# Side-chain requirements at the interface of a minibinder and a DUF3243 protein

A surface that mixes aromatic and aliphatic side chains with charged ones poses a double problem: a binder must cover the apolar groups without stranding the charges away from water or a partner. Such a site, on a DUF3243 domain-containing protein from Bacillaceae, was the target of an 86-residue minibinder. All structures and outcomes below were computed, and none was measured in a laboratory.

Target sequence: MSVLDNWDQWKGFLGERLNAADSKGLDGNSINEMAYRIGDYLANEVEARNPEERVLADLWKVADEQEQHTIANLMLKIVQHK

Starting binder: SKKEKIIERLTTFTFKIRKNGKASQSQLASAINAAIDFIIENADDDDDDVEVIYYADFYTEKVSSDGDGDEYYLVVKVYKVIKKKQ

A model of the two together, with the target as the first chain:
Amino acid sequence: MSVLDNWDQWKGFLGERLNAADSKGLDGNSINEMAYRIGDYLANEVEARNPEERVLADLWKVADEQEQHTIANLMLKIVQHK
Amino acid sequence: SKKEKIIERLTTFTFKIRKNGKASQSQLASAINAAIDFIIENADDDDDDVEVIYYADFYTEKVSSDGDGDEYYLVVKVYKVIKKKQ
Repeated sequence: MSVLDNWDQWKGFLGERLNAADSKGLDGNSINEMAYRIGDYLANEVEARNPEERVLADLWKVADEQEQHTIANLMLKIVQHK
Repeated sequence: SKKEKIIERLTTFTFKIRKNGKASQSQLASAINAAIDFIIENADDDDDDVEVIYYADFYTEKVSSDGDGDEYYLVVKVYKVIKKKQ
């Protein structure tokens, strides 16, 4: 199975990579924009593999651009908080 | 003060994906790693009077061929945006 088959693995992957970027000095605005762009592609061009991803994709598709940035920011808080 | 915004494309990565035009989550993970690794290795120090944002844009590109079906790619373009602070 892929490393992203379940929600915990997906969160772990994103958290590890985005925390590494933060530790290397990539600023928060850059990290927020990356999260937004990843979310947009995931919602539209990737087959959802778990119920959690399906819920996020459904929210993303009804959200406007500002709401999508808010969702991305909330997801960053989740994956970067211990 | 003037509003100046500079958008620079730093690099492009491409990944061949399935013929249905949908990337797997592993392919997206590879694209994310490529973009983040590149940004980490190539981000510059900047003046305090500018705002700098790095991001990657992810999209599917269809490439038509003569005679045999279409191929699809996950394309990742990495950008630097420089905006003068107000």

Each mutant was built from the running best and compared with it, and mutations were carried forward only where stated. Mutations always refer to the binder.

## The loop, helix 1 and the target's aromatic residues

A23V altered a loop alanine that rested against target Y41 and formed a backbone hydrogen bond with target E45. Predicted affinity was similar to that of the running best. Valine kept the Y41 contact but lost the hydrogen bond. Binder K22 left target N44 and E45 and replaced binder R18 as the salt-bridge partner of target E47, which may have compensated.

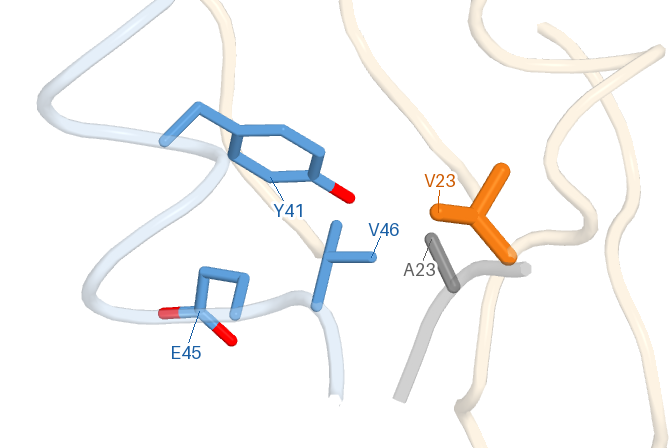
A23V near target Y41, E45 and V46, with the old side chain gray, the new one orange and target residues blue. Each close-up shows one of several predicted models, with close polar atoms joined by dashes; only those that persist from model to model count as bonds in the text.

I32V shortened a helix 1 residue that touched target W10, F13 and I38. The modelled binder was no more or less sticky. Valine reached only F13 and I38, suggesting that the W10 contact was dispensable here.

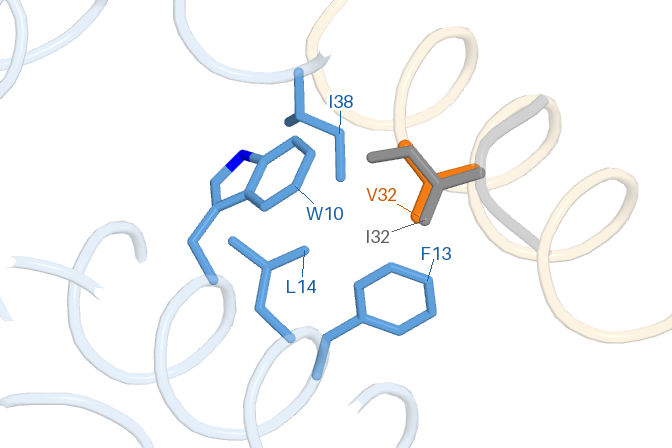
I32V with target W10, F13, L14 and I38.

D37R reversed a helix 1 charge paired with target R17, while F58I replaced a strand 2 ring lying against target M34, R37, I38 and Y41. Introducing both lowered predicted binding. The arginine found no stable partner, the isoleucine touched only Y41, and binder R18 and K22 lost their target contacts. Either the broken salt bridge or the reduced apolar coverage could have been responsible.

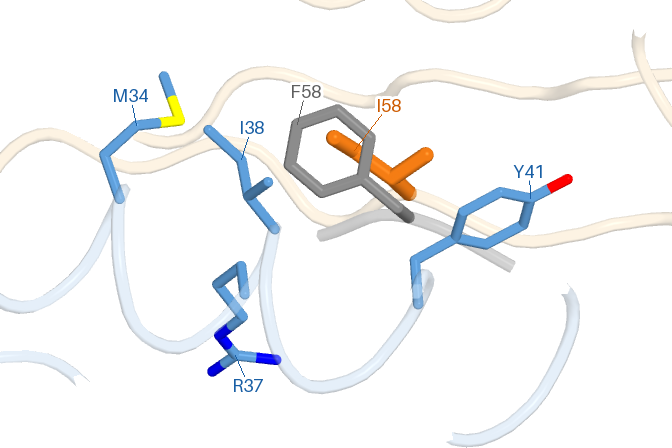
F58I with target M34, R37, I38 and Y41.

The next mutant combined L28M, I32H and D57E. In helix 1, L28 had contacted target W10, Y41, L42 and V46, and I32 target W10, F13 and I38; in strand 2, D57 had paired with target R37. Computed affinity decreased sharply. Glutamate kept the salt bridge, but methionine retained only Y41, histidine lost W10, and binder R18 and K22 again disengaged. Poorer packing and a polar ring among apolar groups were plausible, inseparable causes.

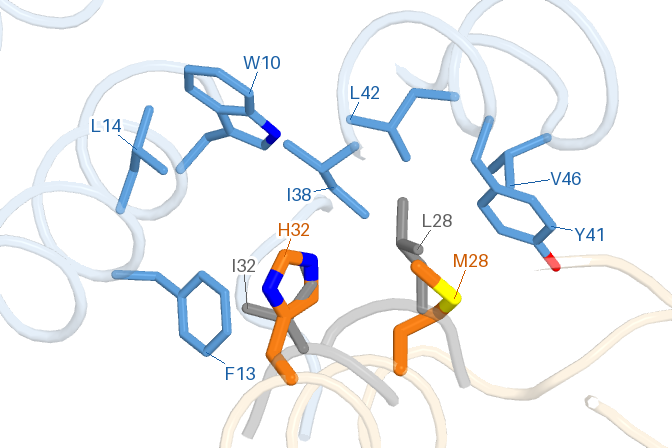
I32H and L28M with target W10, F13, I38, Y41, L42 and V46.

## Helix 1 and its flanking contacts

S26D and I36L changed helix 1 residues that had, respectively, grazed target S2 and L4 and leaned on target R17. With this pair, predicted engagement was enhanced, and both were carried forward. Aspartate hydrogen-bonded to S2, while leucine, branching farther from the backbone than isoleucine, added target L18 and M34. Either could have supplied the gain.

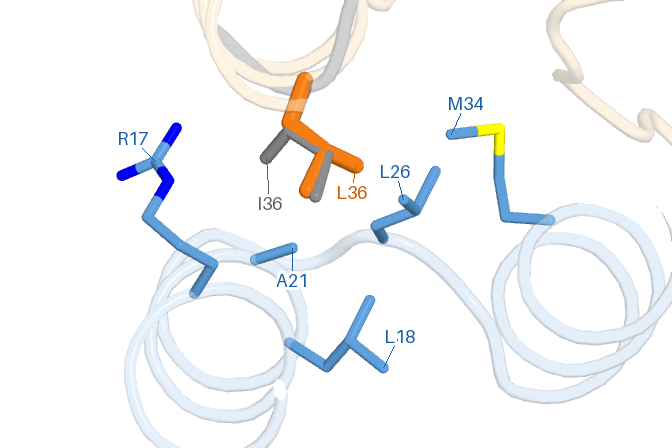
I36L with target R17, L18, A21, L26 and M34.

N33K, Y54K and F58R were then combined. N33 had touched target F13 and hydrogen-bonded to target R17; Y54 had met target L26 and, through its backbone, S30; F58 had covered target M34, R37, I38 and Y41. Predicted affinity was far lower, and no reliable binding arrangement emerged. Removing aromatic rings while adding positive charge near the target's arginines probably disfavored the complex.

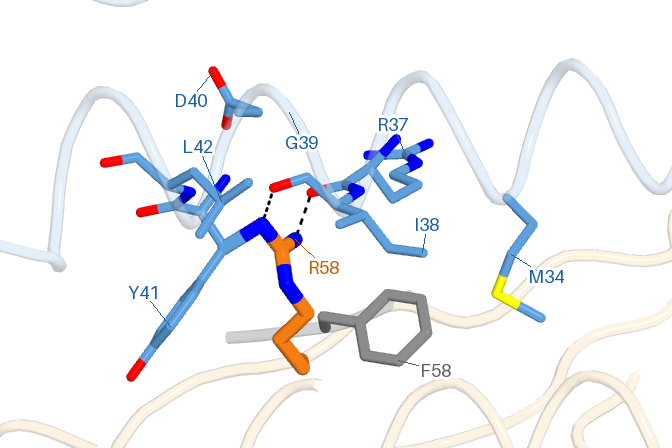
F58R with target M34, R37, I38 and Y41.

K22L replaced the loop lysine that touched target E45 and hydrogen-bonded to the backbone of target N44. It left the modelled binder about as sticky as before. Leucine kept only E45, binder D26 gained a hydrogen bond to the target V3 backbone, and binder Q25 lost target V46. The lysine's charge appeared unnecessary.

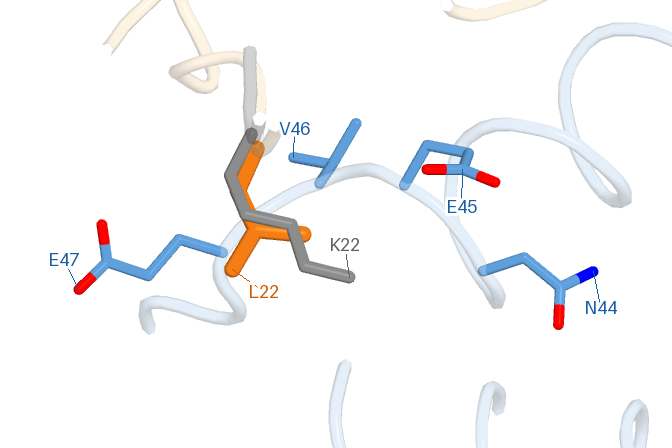
K22L with target N44, E45, V46 and E47.

D26F and L36M replaced the aspartate bonded to target S2 and the leucine touching target R17, L18 and M34. Introducing them lowered predicted binding. Phenylalanine merely brushed target L4 and methionine lost L18, although binder I40 gained target A20. The lost hydrogen bond or methionine's greater flexibility may have been the cost.

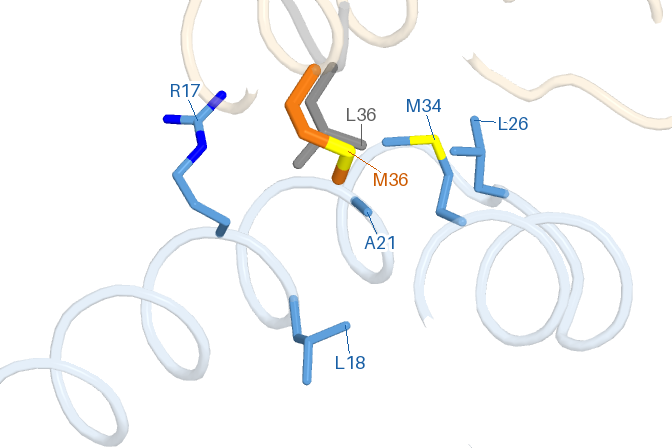
L36M with target R17, L18, A21, L26 and M34.

L28F enlarged the residue seated among target W10, Y41, L42 and V46. Computed affinity increased, and the mutation was carried forward. Phenylalanine kept those neighbors and also reached target I38, while binder Q25 lost V46. The ring probably filled this apolar pocket more completely than leucine had.

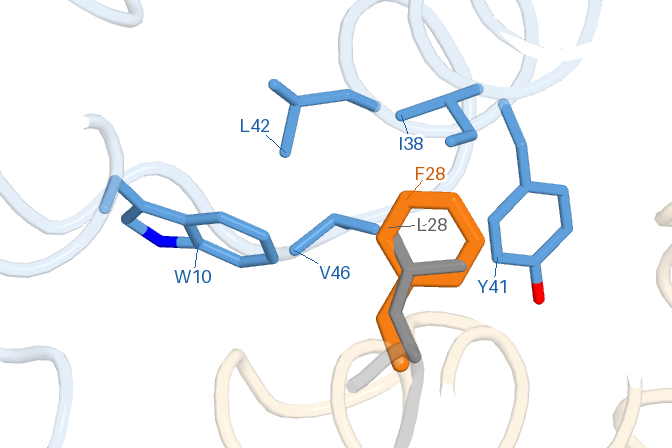
L28F with target W10, I38, Y41, L42 and V46.

## Strand 2 and the polar rim

V52T added a hydroxyl to a strand 2 residue that only skirted target D27 and S30. Predicted engagement was preserved. Threonine remained equally peripheral, consistent with little contribution from this position.

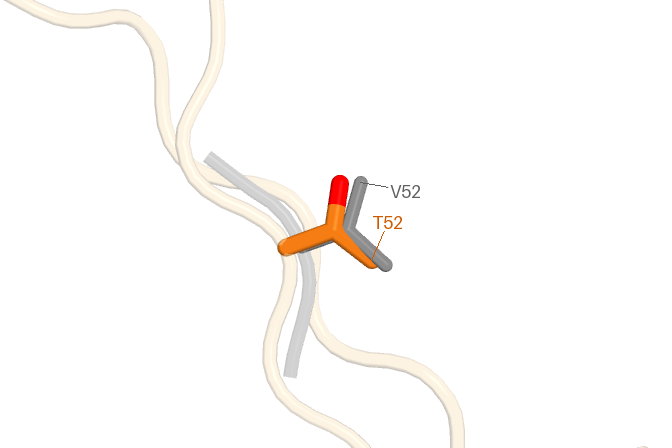
V52T, with no target residue close enough to be drawn.

T60N replaced a strand 2 threonine hydrogen-bonded to target Y41 and E45. Predicted affinity was similar to that of the running best. Asparagine kept those bonds and lay more closely against both residues, so either small polar group seemed adequate.

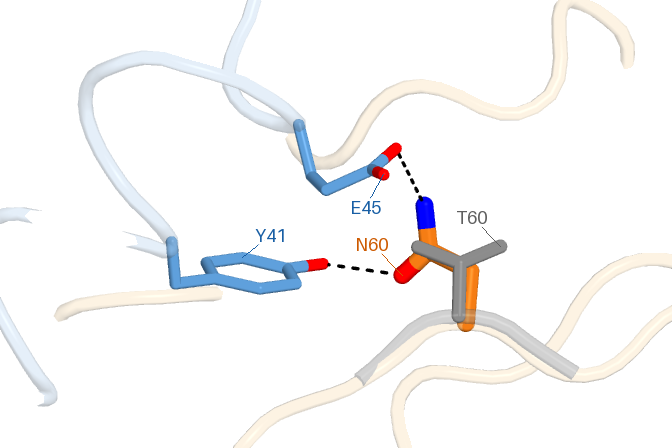
T60N with target Y41 and E45.

N33S shortened the residue touching target F13 and hydrogen-bonded to target R17, while A43K lengthened a loop residue with no consistent target contact. The pair made the modelled binder neither more nor less sticky. Serine kept R17 but lost F13; lysine bonded to the target K24 backbone and lay along target G25 and L26. The effects may have been small or may have cancelled.

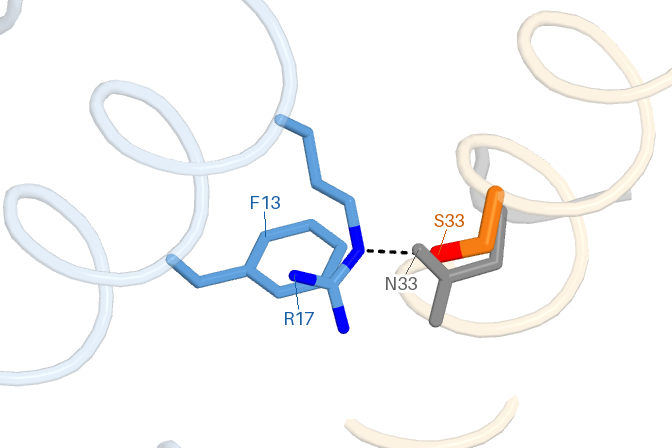
N33S with target F13 and R17.

## The apolar pockets and neighboring loops

F28L restored leucine among target W10, I38, Y41, L42 and V46, and F58Y added a hydroxyl to the ring against target M34, R37, I38 and Y41. Introducing both lowered predicted binding. Leucine lost I38 and tyrosine lost M34, which binder I39 picked up; hydrogen bonds from binder A23 to target E47 and binder T60 to target E45 also disappeared. Undoing L28F could alone have explained the decline, leaving the tyrosine's effect uncertain.

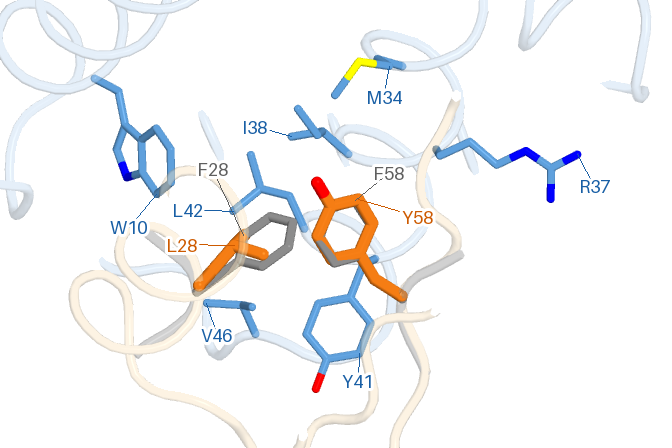
F28L and F58Y with target W10, M34, R37, I38, Y41, L42 and V46.

A23G, L36K and I39L came next. A23 had touched target Y41 and made backbone hydrogen bonds with target E45 and E47; L36 had contacted target R17, L18 and M34, and I39 target L26. Computed affinity decreased greatly. The binder shifted, glycine disengaged along with binder R18 and K22, and lysine retained only R17, while the new leucine kept L26. A looser loop and a positive charge in a largely apolar site beside R17 were likely contributors.

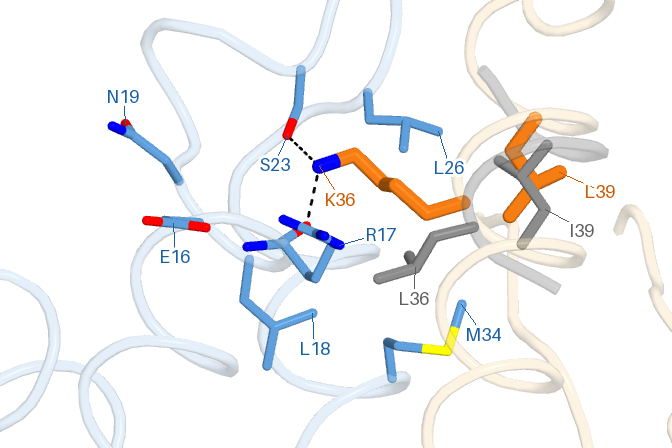
L36K and I39L with target R17, L18, L26 and M34.

Q25H was combined with A43K and I53T. Q25, in helix 1, had touched target W10 and R49 and hydrogen-bonded to target W10, E53 and the E47 backbone. A43 had lacked a stable partner, and I53, in strand 2, had met target N29 and S30. Predicted engagement was enhanced, and all three were carried forward. Histidine contacted target L4, D5, W10, V46, R49 and E53, hydrogen-bonding to D5 and E53. Lysine again reached target K24, G25 and L26, whereas threonine made only glancing contact. Binder L36 lost target L18, and binder Y54 lost target L26. A ring able both to pack and to hydrogen-bond plausibly suited this mixed site, but histidine's contribution was not isolated.

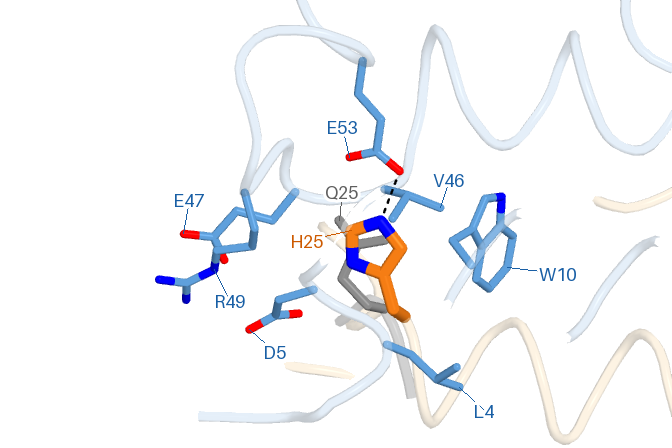
Q25H with target L4, D5, W10, V46, E47, R49 and E53.

F28W enlarged the ring among target W10, I38, Y41, L42 and V46. Predicted affinity was lower than that of the running best. Tryptophan lost L42, suggesting that the indole was too large to sit as phenylalanine had.

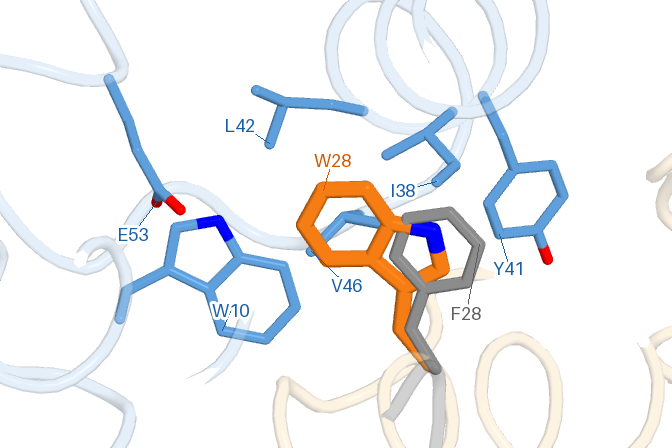
F28W with target W10, I38, Y41, L42, V46 and E53.

K22E, I32R and F58I replaced the lysine beside target N44, E45 and E47, the isoleucine against target W10, F13 and I38, and the ring over target M34, R37, I38 and Y41. The modelled binder became far less sticky, and its position could not be assigned reliably. Like-charge repulsion, a buried arginine and the missing ring could each have contributed.

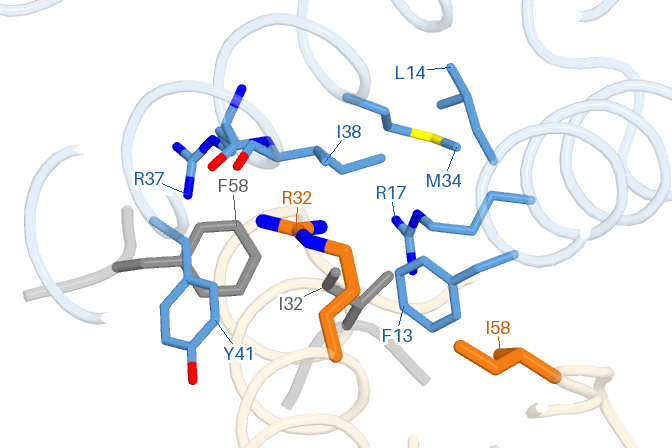
I32R and F58I with target F13, R17, M34, R37, I38 and Y41.

K43H replaced the lysine that bonded to the target K24 backbone and lay along target G25 and L26. Introducing it left predicted binding intact. Histidine kept G25 and L26 without the hydrogen bond, and binder L36 regained target L18. That bond was apparently not essential.

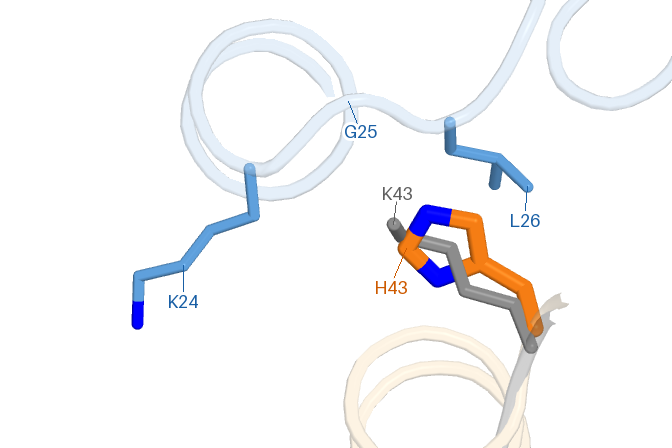
K43H with target K24, G25 and L26.

## The resulting interface

The best design carried Q25H, S26D, L28F, I36L, A43K and I53T. It was predicted to bind far better than the starting binder, with a confidently modelled interface.

Final binder: SKKEKIIERLTTFTFKIRKNGKASHDQFASAINAALDFIIENKDDDDDDVEVTYYADFYTEKVSSDGDGDEYYLVVKVYKVIKKKQ

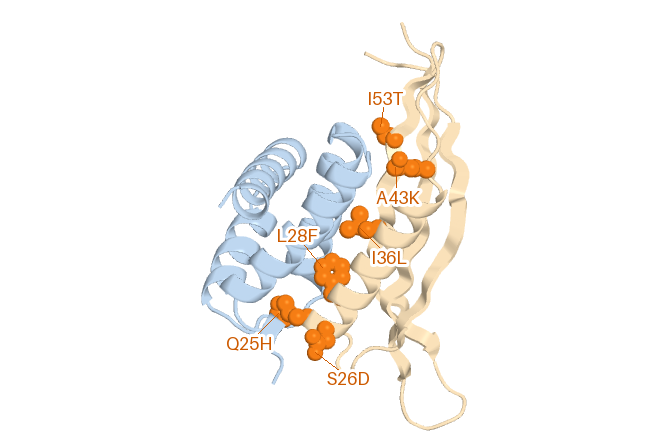
The whole final complex, with the target pale blue, the binder pale orange and side chains that differ from the start as orange spheres.

The predictions favored an apolar center on the binder. The clearest preference was at position 28, where phenylalanine outperformed both leucine and tryptophan among target W10, I38, Y41, L42 and V46. They also favored isoleucine or valine at 32, leucine at 36 and phenylalanine at 58, although alternatives at 36 and 58 were tested only in combination.

Around this center, the favored design placed H25 between target D5 and E53, D26 beside target S2, and acidic residues at 37 and 57 opposite target R17 and R37. Binder A23 paired backbone to backbone with target E45 and E47, and a small polar residue at 60 served target Y41. Binder positions 22, 43 and 52 tolerated the single substitutions tried. The predictions argued, largely from combined mutations, against polar or charged groups at 32, 36 and 58, added positive charge facing the target's arginines, and glycine at 23.